# Design review: a nanobody against a HigA family antidote protein

The starting design is a nanobody that meets its target, an addiction module antidote protein of the HigA family, mainly through CDR2 and CDR3.

Target sequence: MKNGMRPIHPGEILREDYLAPLEMSANALAKAIGVTPARINEIVREERGITADTALRLAKYFGGNAKFWLNLQTTYELRLAETQDTHFLDKIMPLAFS

Starting design: QVQLVESGGGMVQPGGSLRLSCAASGFTFSKHTMSWVRRAPGKGPEWVSSILRIGDYTLYADSVKGRFTISRDNAKNTLYLQMNSLKPEDTALYYCAKMLAPAIIEGGDWGQGTQVTVSS

Folding the sequences together gives this model.
Amino acid sequence: MKNGMRPIHPGEILREDYLAPLEMSANALAKAIGVTPARINEIVREERGITADTALRLAKYFGGNAKFWLNLQTTYELRLAETQDTHFLDKIMPLAFS
Amino acid sequence: QVQLVESGGGMVQPGGSLRLSCAASGFTFSKHTMSWVRRAPGKGPEWVSSILRIGDYTLYADSVKGRFTISRDNAKNTLYLQMNSLKPEDTALYYCAKMLAPAIIEGGDWGQGTQVTVSS
């Protein structure tokens, strides 16, 4: 199995590695970090990404650091784009100075 | 029964390196977040680092970031902590832990610890 090859949305990590084992609801988390339940519910449903504001709040509440969450988001976005049709990149010529 | 056995501790001078190991048994190692927690003399427990079940994802306390590297070998059921550029404040009993969630020290299973002493 190619571990880490599929796009992994940060919402999967929040849902499966934090909320589920802590037996915490998305609504409880939203209240705890001072955001709307819609924001957290959309993240755990993988319908919304993690912004810097959300990353700071999650890091404050759960520990660790905000860059962890932002790296998850960036890695997801890049991996997702790489799994889509990228033939449009063939039209881009590398910079040349001759 | 969860069993976590740490090894690799010892005495080292400032700037030195150590590699800690933790042999795990009694649970499906690859499906769990694993962490290192330390307890310095006279202090409560301090979370050091976590590695998620998806082993590419790691977290570090600010005090150790850039100096320590957590890793795991799921085939050997073993957790590692590579500690470089050690400082006297890194002196502590280091515990391997099966955590409920990354960076959360409450409610986990802990080993007996291995002593790390950094002094001149």

Numbering runs sequentially along each chain, not by an antibody scheme, and residues are the binder's unless labelled as the target's. In CDR2, L52, I54, Y57 and L59 cover a hydrophobic patch formed by target I8, I13, F68 and L72, while R53 forms salt bridges with target E12 and D17. In CDR3, residues 101 to 104 lie across target Y18, L22, F62 and G63. Framework W47 rests against target G64.

Every structure and every effect on binding described here comes from computation, not experiment.

## CDR3 and its neighbouring loops

Trial 1 makes T33->V + A103->S. T33 in CDR1 grazes target D17, and A103 rests on target G63. Predicted binding strength seems about level with the running best, the starting design. V33 remains peripheral, while S103 hydrogen bonds to the backbone of target F62. That bond may only repay the cost of taking a hydroxyl out of water.

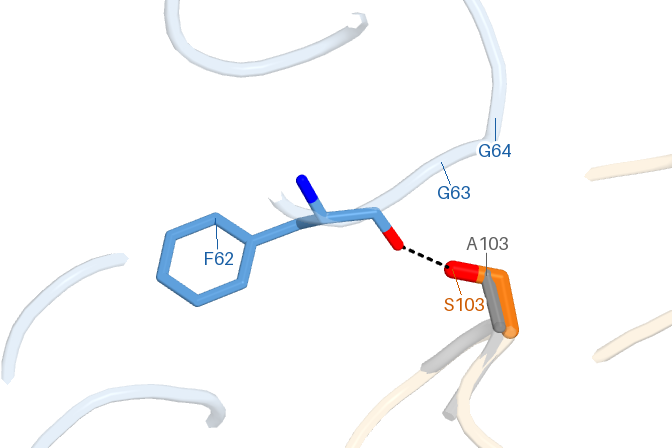
A103->S beside target F62, G63 and G64, with the old side chain gray, the new one orange and target residues blue. Throughout, dashed lines are the polar contacts of just the one model drawn; a bond that most other predictions lack is treated as absent in the text.

Trial 2 makes T33->S + L100->K + A101->G + A103->G. T33 and L100 skim target D17, L100 also brushing target P21 and L22; A101 meets target Y18 and L22, and A103 target G63. These edits yield a looser predicted binder. K100 leans on target L22, but the glycines give up the alanines' packing and may make the loop too flexible.

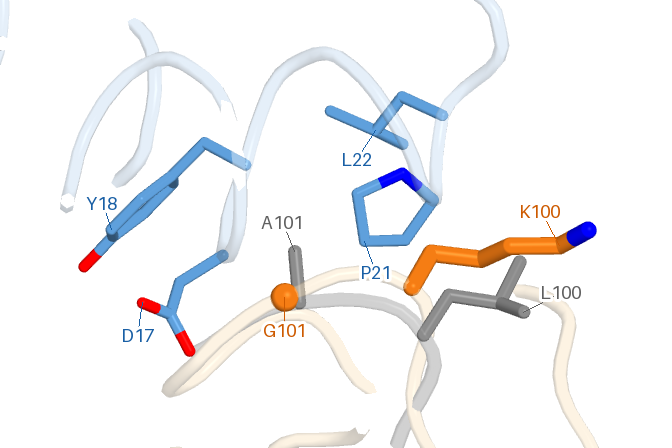
L100->K and A101->G with target D17, Y18, P21 and L22.

Trial 3 makes I54->W + A101->K, where I54 contacts target I8 and A101 target Y18 and L22. Under this variant, interaction is expected to be strongly disfavoured. No reliable pose emerges. A charged lysine may suit the hydrophobic site poorly, though the bulky tryptophan could also contribute.

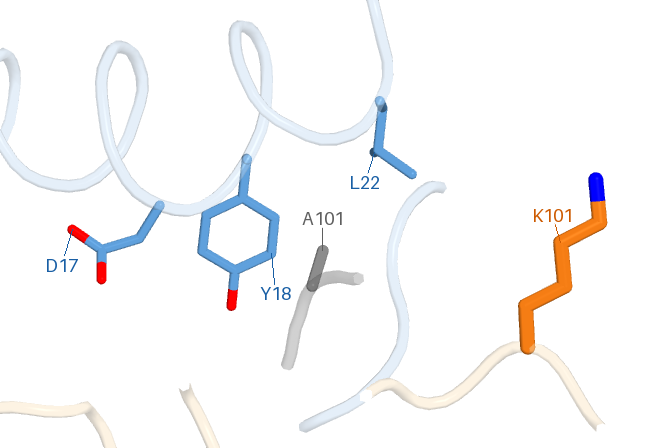
A101->K laid onto the earlier design's pose, near target D17, Y18 and L22.

Trial 4 makes T33->Y + Y57->F. T33 lies at the edge of target D17, and Y57 covers target I13 and L72. What the pair produces is much weaker predicted binding. The binder's placement becomes uncertain, so crowding at 33 cannot be separated from loss of the hydroxyl at 57.

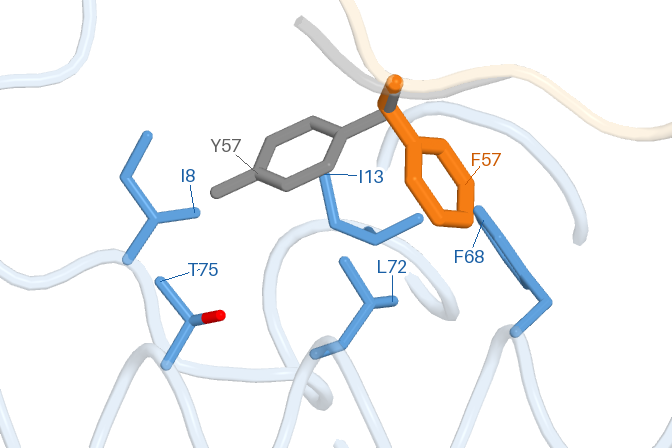
Y57->F laid onto the earlier pose, near target I13, F68 and L72.

Trial 5 makes A103->G + I104->S, replacing residues that lie against target G63 and target L22 and F62, respectively. Modelled binding strength seems far lower than for the running best. Neither new residue holds a contact, and the losses spread: W47 leaves target G64, L52 leaves target F68, and A101 leaves target Y18. Removing both nonpolar side chains probably unsettles the wider interface.

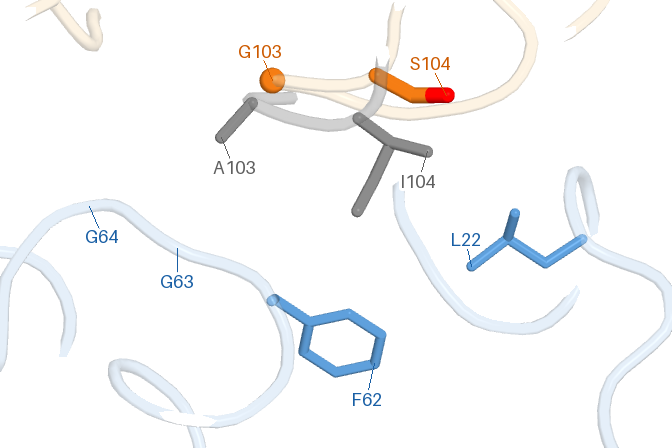
A103->G and I104->S with target L22, F62, G63 and G64.

## The surface around target Y18 and F68

Trial 6 makes L52->R + Y57->N. L52 sits among target I13, D17 and F68, and Y57 spans target I13 and L72. Applied to this binder, the edits yield a far looser complex in the prediction. There is no dependable pose, but polar side chains are plausibly poor cover for this largely hydrophobic patch.

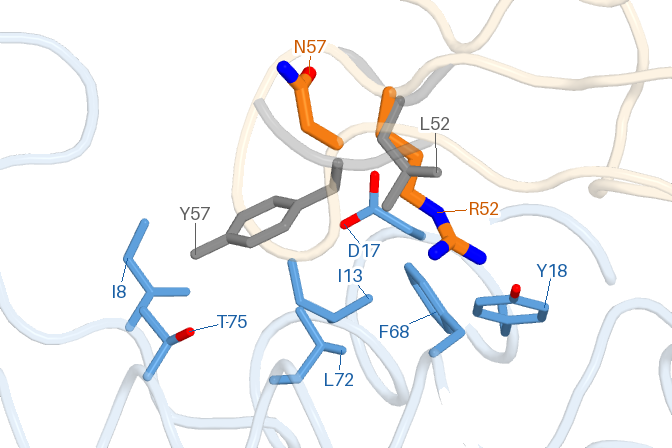
L52->R and Y57->N laid onto the earlier pose, with target I13, D17, F68 and L72.

Trial 7 makes I54->M + P102->W. I54 touches target I8, and P102 rests against target Y18. Interaction is predicted to be heavily disfavoured. The variant cannot be placed with confidence. Exchanging a compact, rigid proline for tryptophan may distort CDR3, although the methionine is not tested alone.

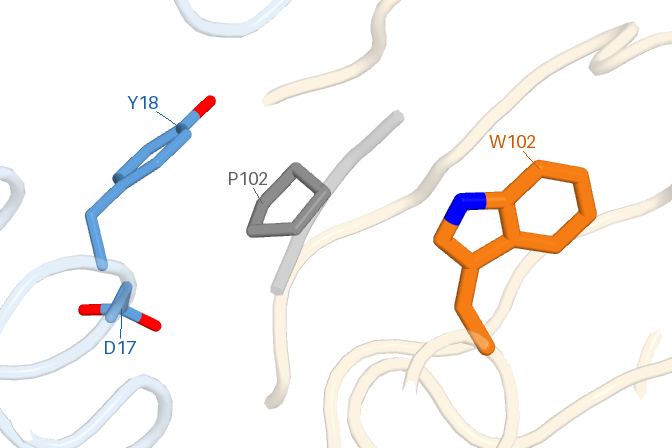
P102->W laid onto the earlier pose, beside target D17 and Y18.

Trial 8 makes R53->I + Y57->G + L59->W + A103->S. R53 pairs with target E12 and D17, Y57 covers target I13 and L72, L59 meets target F68, and A103 target G63. The combination produces much weaker computed binding. No trustworthy arrangement results, perhaps because CDR2 loses both its positive charge and its tyrosine ring.

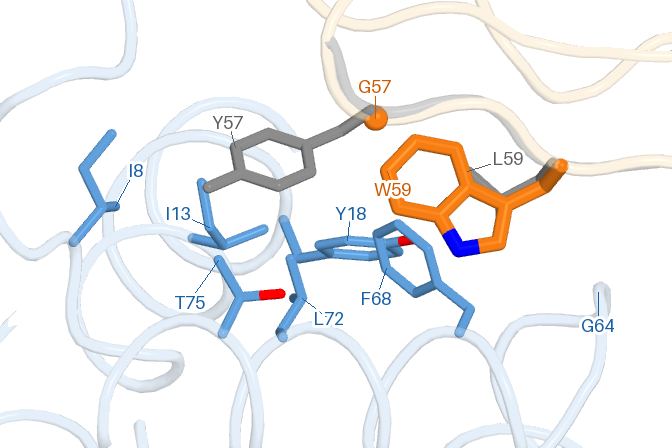
L59->W and Y57->G laid onto the earlier pose, with target I13, F68 and L72.

Trial 9 makes L59->V + L100->M. L59 contacts target F68, while L100 only brushes target D17, P21 and L22. Predicted binding strength seems lower than for the running best. Both replacements keep those partners, R53 gains a salt bridge to target E16, and I54 reaches target I13 and D17. These contacts do not explain the decline.

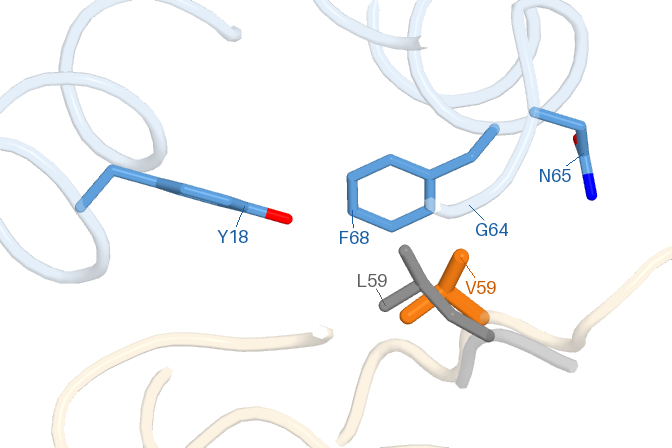
L59->V with target Y18, G64, N65 and F68.

## CDR3 between target L22 and the G63 loop

Trial 10 makes L100->K + A103->V + I104->L + G108->A. L100 skirts target D17, P21 and L22, A103 meets target G63, I104 meets target L22 and F62, and G108 has no lasting contact. The edits yield a predicted binder roughly equivalent to the running best, still the starting design. V103 extends to target G64 as W47 leaves it, and L104 keeps only target L22. Gains and losses may cancel.

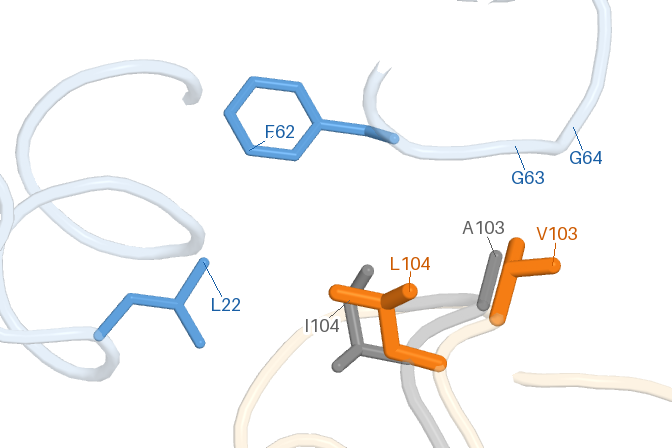
A103->V and I104->L with target L22, F62, G63 and G64.

Trial 11 makes D56->E + A103->L. D56 in CDR2 grazes target G4, and A103 sits on target G63. Under this variant, interaction is expected to be favoured, and it becomes the running best. E56 reaches target M5, and L103 takes over target G64 from W47. R53 adds contact with target E16, while P102 gains target D17 and a backbone hydrogen bond with target Y18. Either longer side chain could be helping the loops settle.

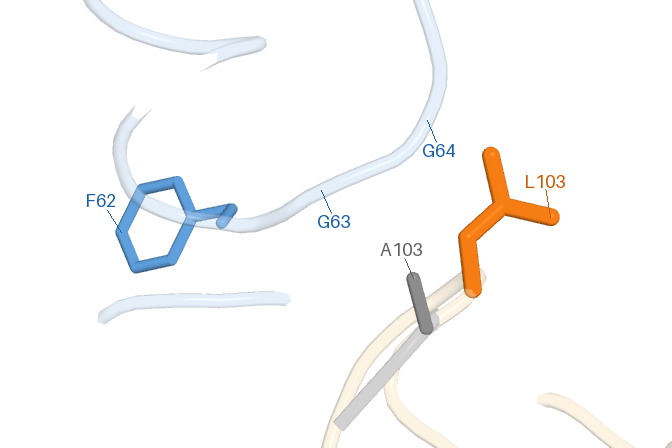
A103->L beside target F62, G63 and G64.

Trial 12 makes A101->V + G108->A. A101 lies against target Y18 and L22, whereas G108 has no stable partner. What the pair produces is tighter predicted binding, and both edits are carried forward. V101 keeps the same neighbours, and A108 stays off the target. Valine probably fills the hydrophobic site more fully, though an indirect effect of A108 remains possible.

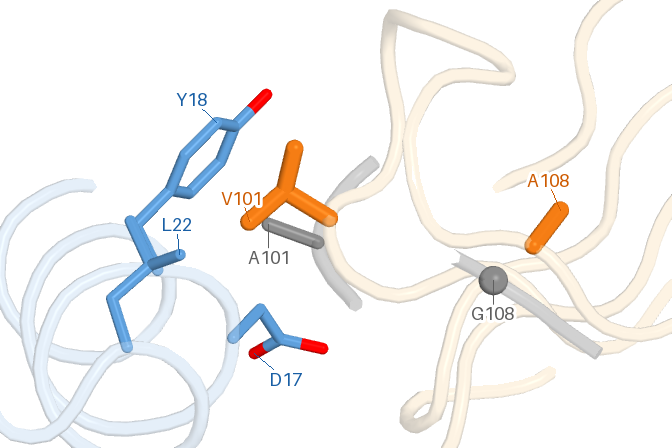
A101->V and G108->A, shown with target D17, Y18 and L22.

Trial 13 makes G55->E + E56->D + L103->G + I104->V. In the running best, G55 is free of the target, E56 touches target M5, L103 target G64 and F68, and I104 target F62 and G63. Computed binding strength seems far lower. E55 and G103 hold no contact, D56 merely grazes target G4, and V104 scarcely reaches target F62. As in earlier variants with glycine at 103, lost packing is a likely contributor.

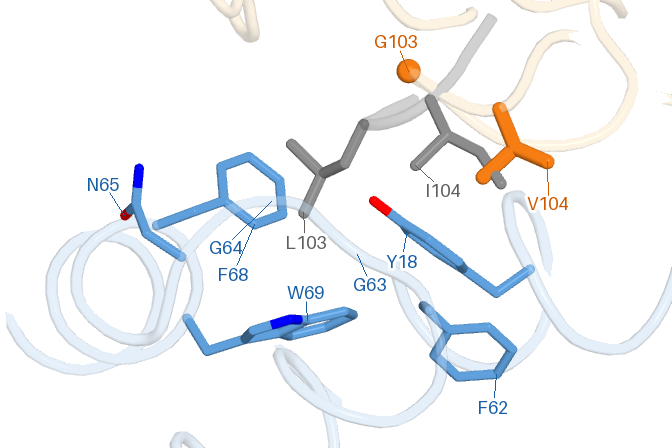
L103->G and I104->V with target F62, G63, G64 and F68.

Trial 14 makes I54->V + V101->A + L103->V + I104->L. I54 contacts target I8, V101 target Y18 and L22, L103 target G64 and F68, and I104 target F62 and G63. These conservative edits yield a much looser modelled binder. Every edited position still touches the target, but L100 slips from target L22 and P102 from target D17. Several small reductions in side chain volume may add up.

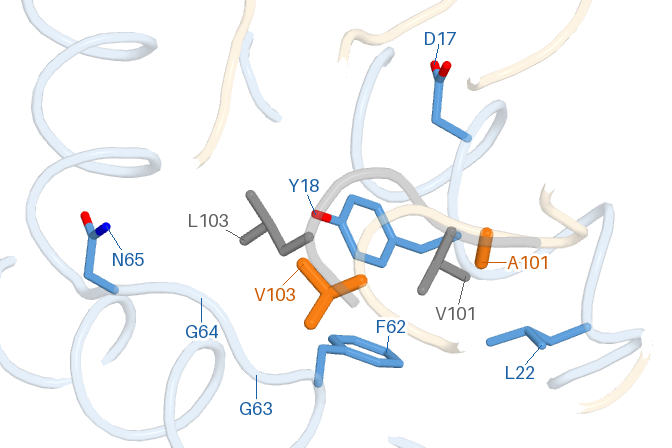
L103->V and V101->A with target Y18, L22, G63 and G64.

Trial 15 makes G55->E + M99->A + L100->K + L103->V. G55 and M99 lack persistent contacts, L100 rests on target L22, and L103 on target G64 and F68. Interaction is predicted to be favoured, and all four edits enter the running best. E55 and A99 stay off the target, K100 skims target D17 and P21, and V103 sits on target G63. L52 gains target D17, which P102 loses, and R53 leaves target E16. The contacts offer no clear reason for the improvement.

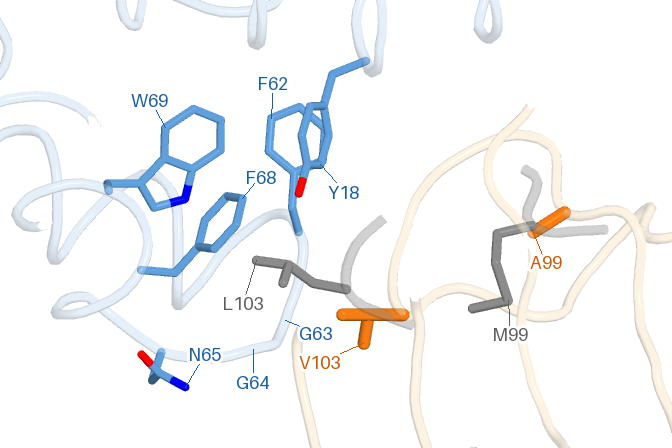
L103->V and M99->A with target F62, G63, G64 and F68.

## CDR2 and the target's N-terminal region

Trial 16 makes L52->I + R53->K + E56->R + V103->K. L52 touches target D17 and F68, and R53 bridges target E12 and D17 near the like charge of target R6. E56 now has no regular partner, and V103 meets target G63. The set produces far weaker predicted binding. Its pose is unresolved; lysine may not reproduce arginine's bridging geometry, and the added positive charges may also interfere.

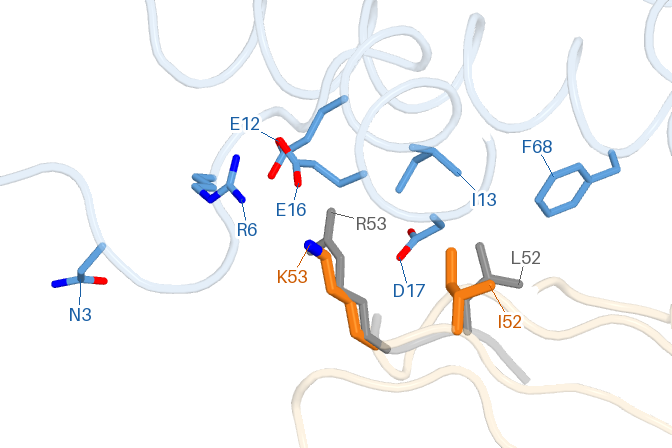
R53->K and L52->I with target R6, E12, D17 and F68.

Trial 17 makes E56->F + L59->F. E56 is unengaged, and L59 lies against target F68. Modelled binding strength seems lower than for the running best. F56 reaches target M5, and both F59 and Y57 contact target F68, but L52 loses that residue and V103 loses target G63. The added rings may displace packing that fits better.

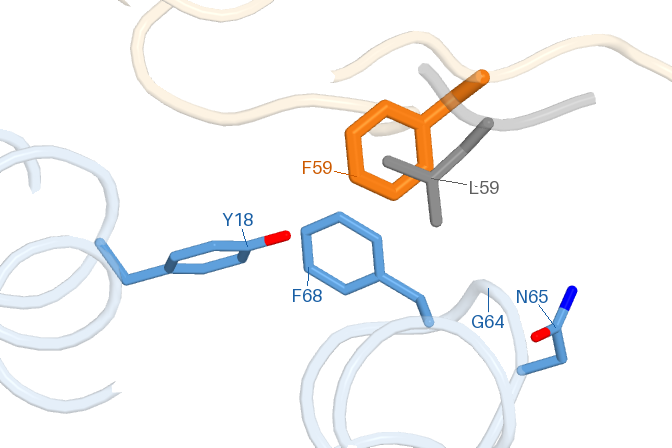
L59->F with target Y18, G64, N65 and F68.

Trial 18 makes I54->L + Y57->F + K100->F + P102->V. I54 meets target I8, Y57 target I13 and L72, and P102 target Y18, while K100 brushes target D17 and P21. The edits yield a far looser predicted binder. F57 adds target I8, and F100 covers target P21 and L22. However, V102 shifts to target F62, V101 loses target L22 and V103 loses target G63, suggesting that CDR3 sits less well without its proline.

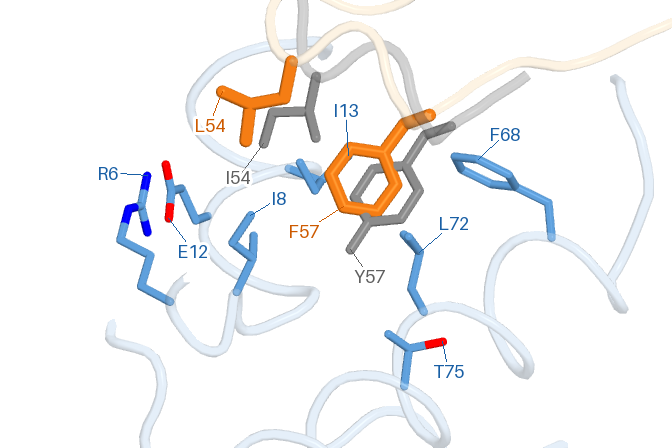
Y57->F and I54->L with target I8, I13, F68 and L72.

Trial 19 makes I54->Y + I104->S, where I54 contacts target I8 and I104 target F62. Interaction is expected to be largely unaffected, so the running best stands. Y54 hydrogen bonds to target R6 and E12 and lies against target I8 and I13. E56 gains a salt bridge to target R79 and K100 settles on target P21, while S104 loses contact. Gains in CDR2 may offset the loss at 104.

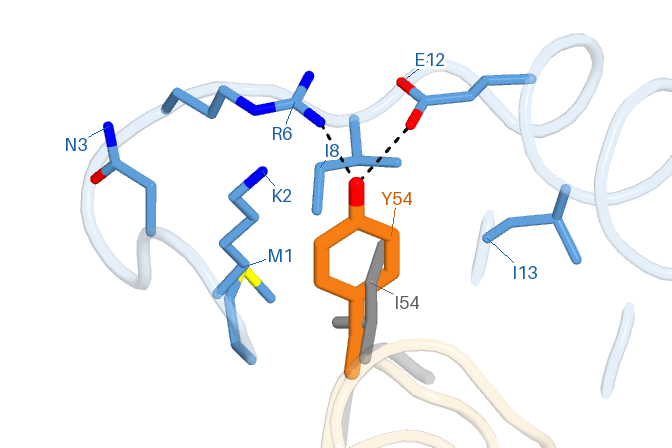
I54->Y with target R6, I8, E12 and I13.

## The whole interface

The overall best is the design from trial 15: QVQLVESGGGMVQPGGSLRLSCAASGFTFSKHTMSWVRRAPGKGPEWVSSILRIEEYTLYADSVKGRFTISRDNAKNTLYLQMNSLKPEDTALYYCAKAKVPVIIEGADWGQGTQVTVSS

It differs from the start by G55->E + D56->E + M99->A + L100->K + A101->V + A103->V + G108->A. Its predicted binding is far stronger than the starting design's, and its interface is modelled with confidence.

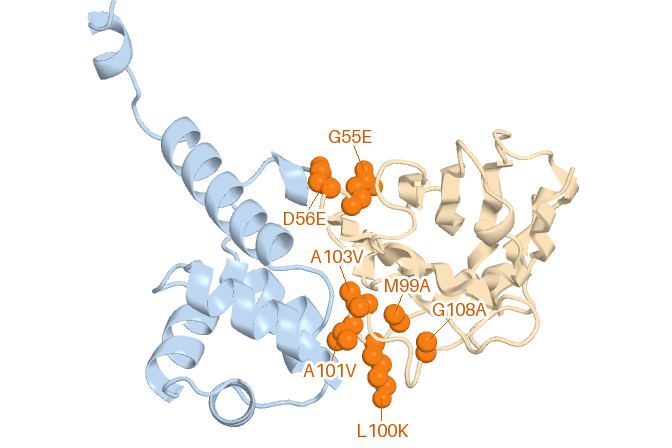
The final complex, with the target pale blue, the binder pale orange and side chains that differ from the start as orange spheres.

Because edits always come in groups, preferences at single positions are inferences. In CDR2, the predictions favour keeping R53 against acidic target E12 and D17, with L52, Y57 and L59 covering target I13, F68 and L72. Every variant that alters one of these four fares worse. Isoleucine suits position 54 beside target I8, and tyrosine there is worth testing alone.

In CDR3, the predictions favour valine at 101 against target Y18, P21 and L22, proline at 102 on target Y18, valine or leucine at 103 by target G63 and G64, and isoleucine at 104 on target F62. Position 104 can change in some combinations, and the peripheral positions 55, 56 and 100 can carry charge. The predictions argue against glycine or lysine at 101 or 103, aromatic bulk at 59 or 102, and trimming several hydrophobic side chains at once.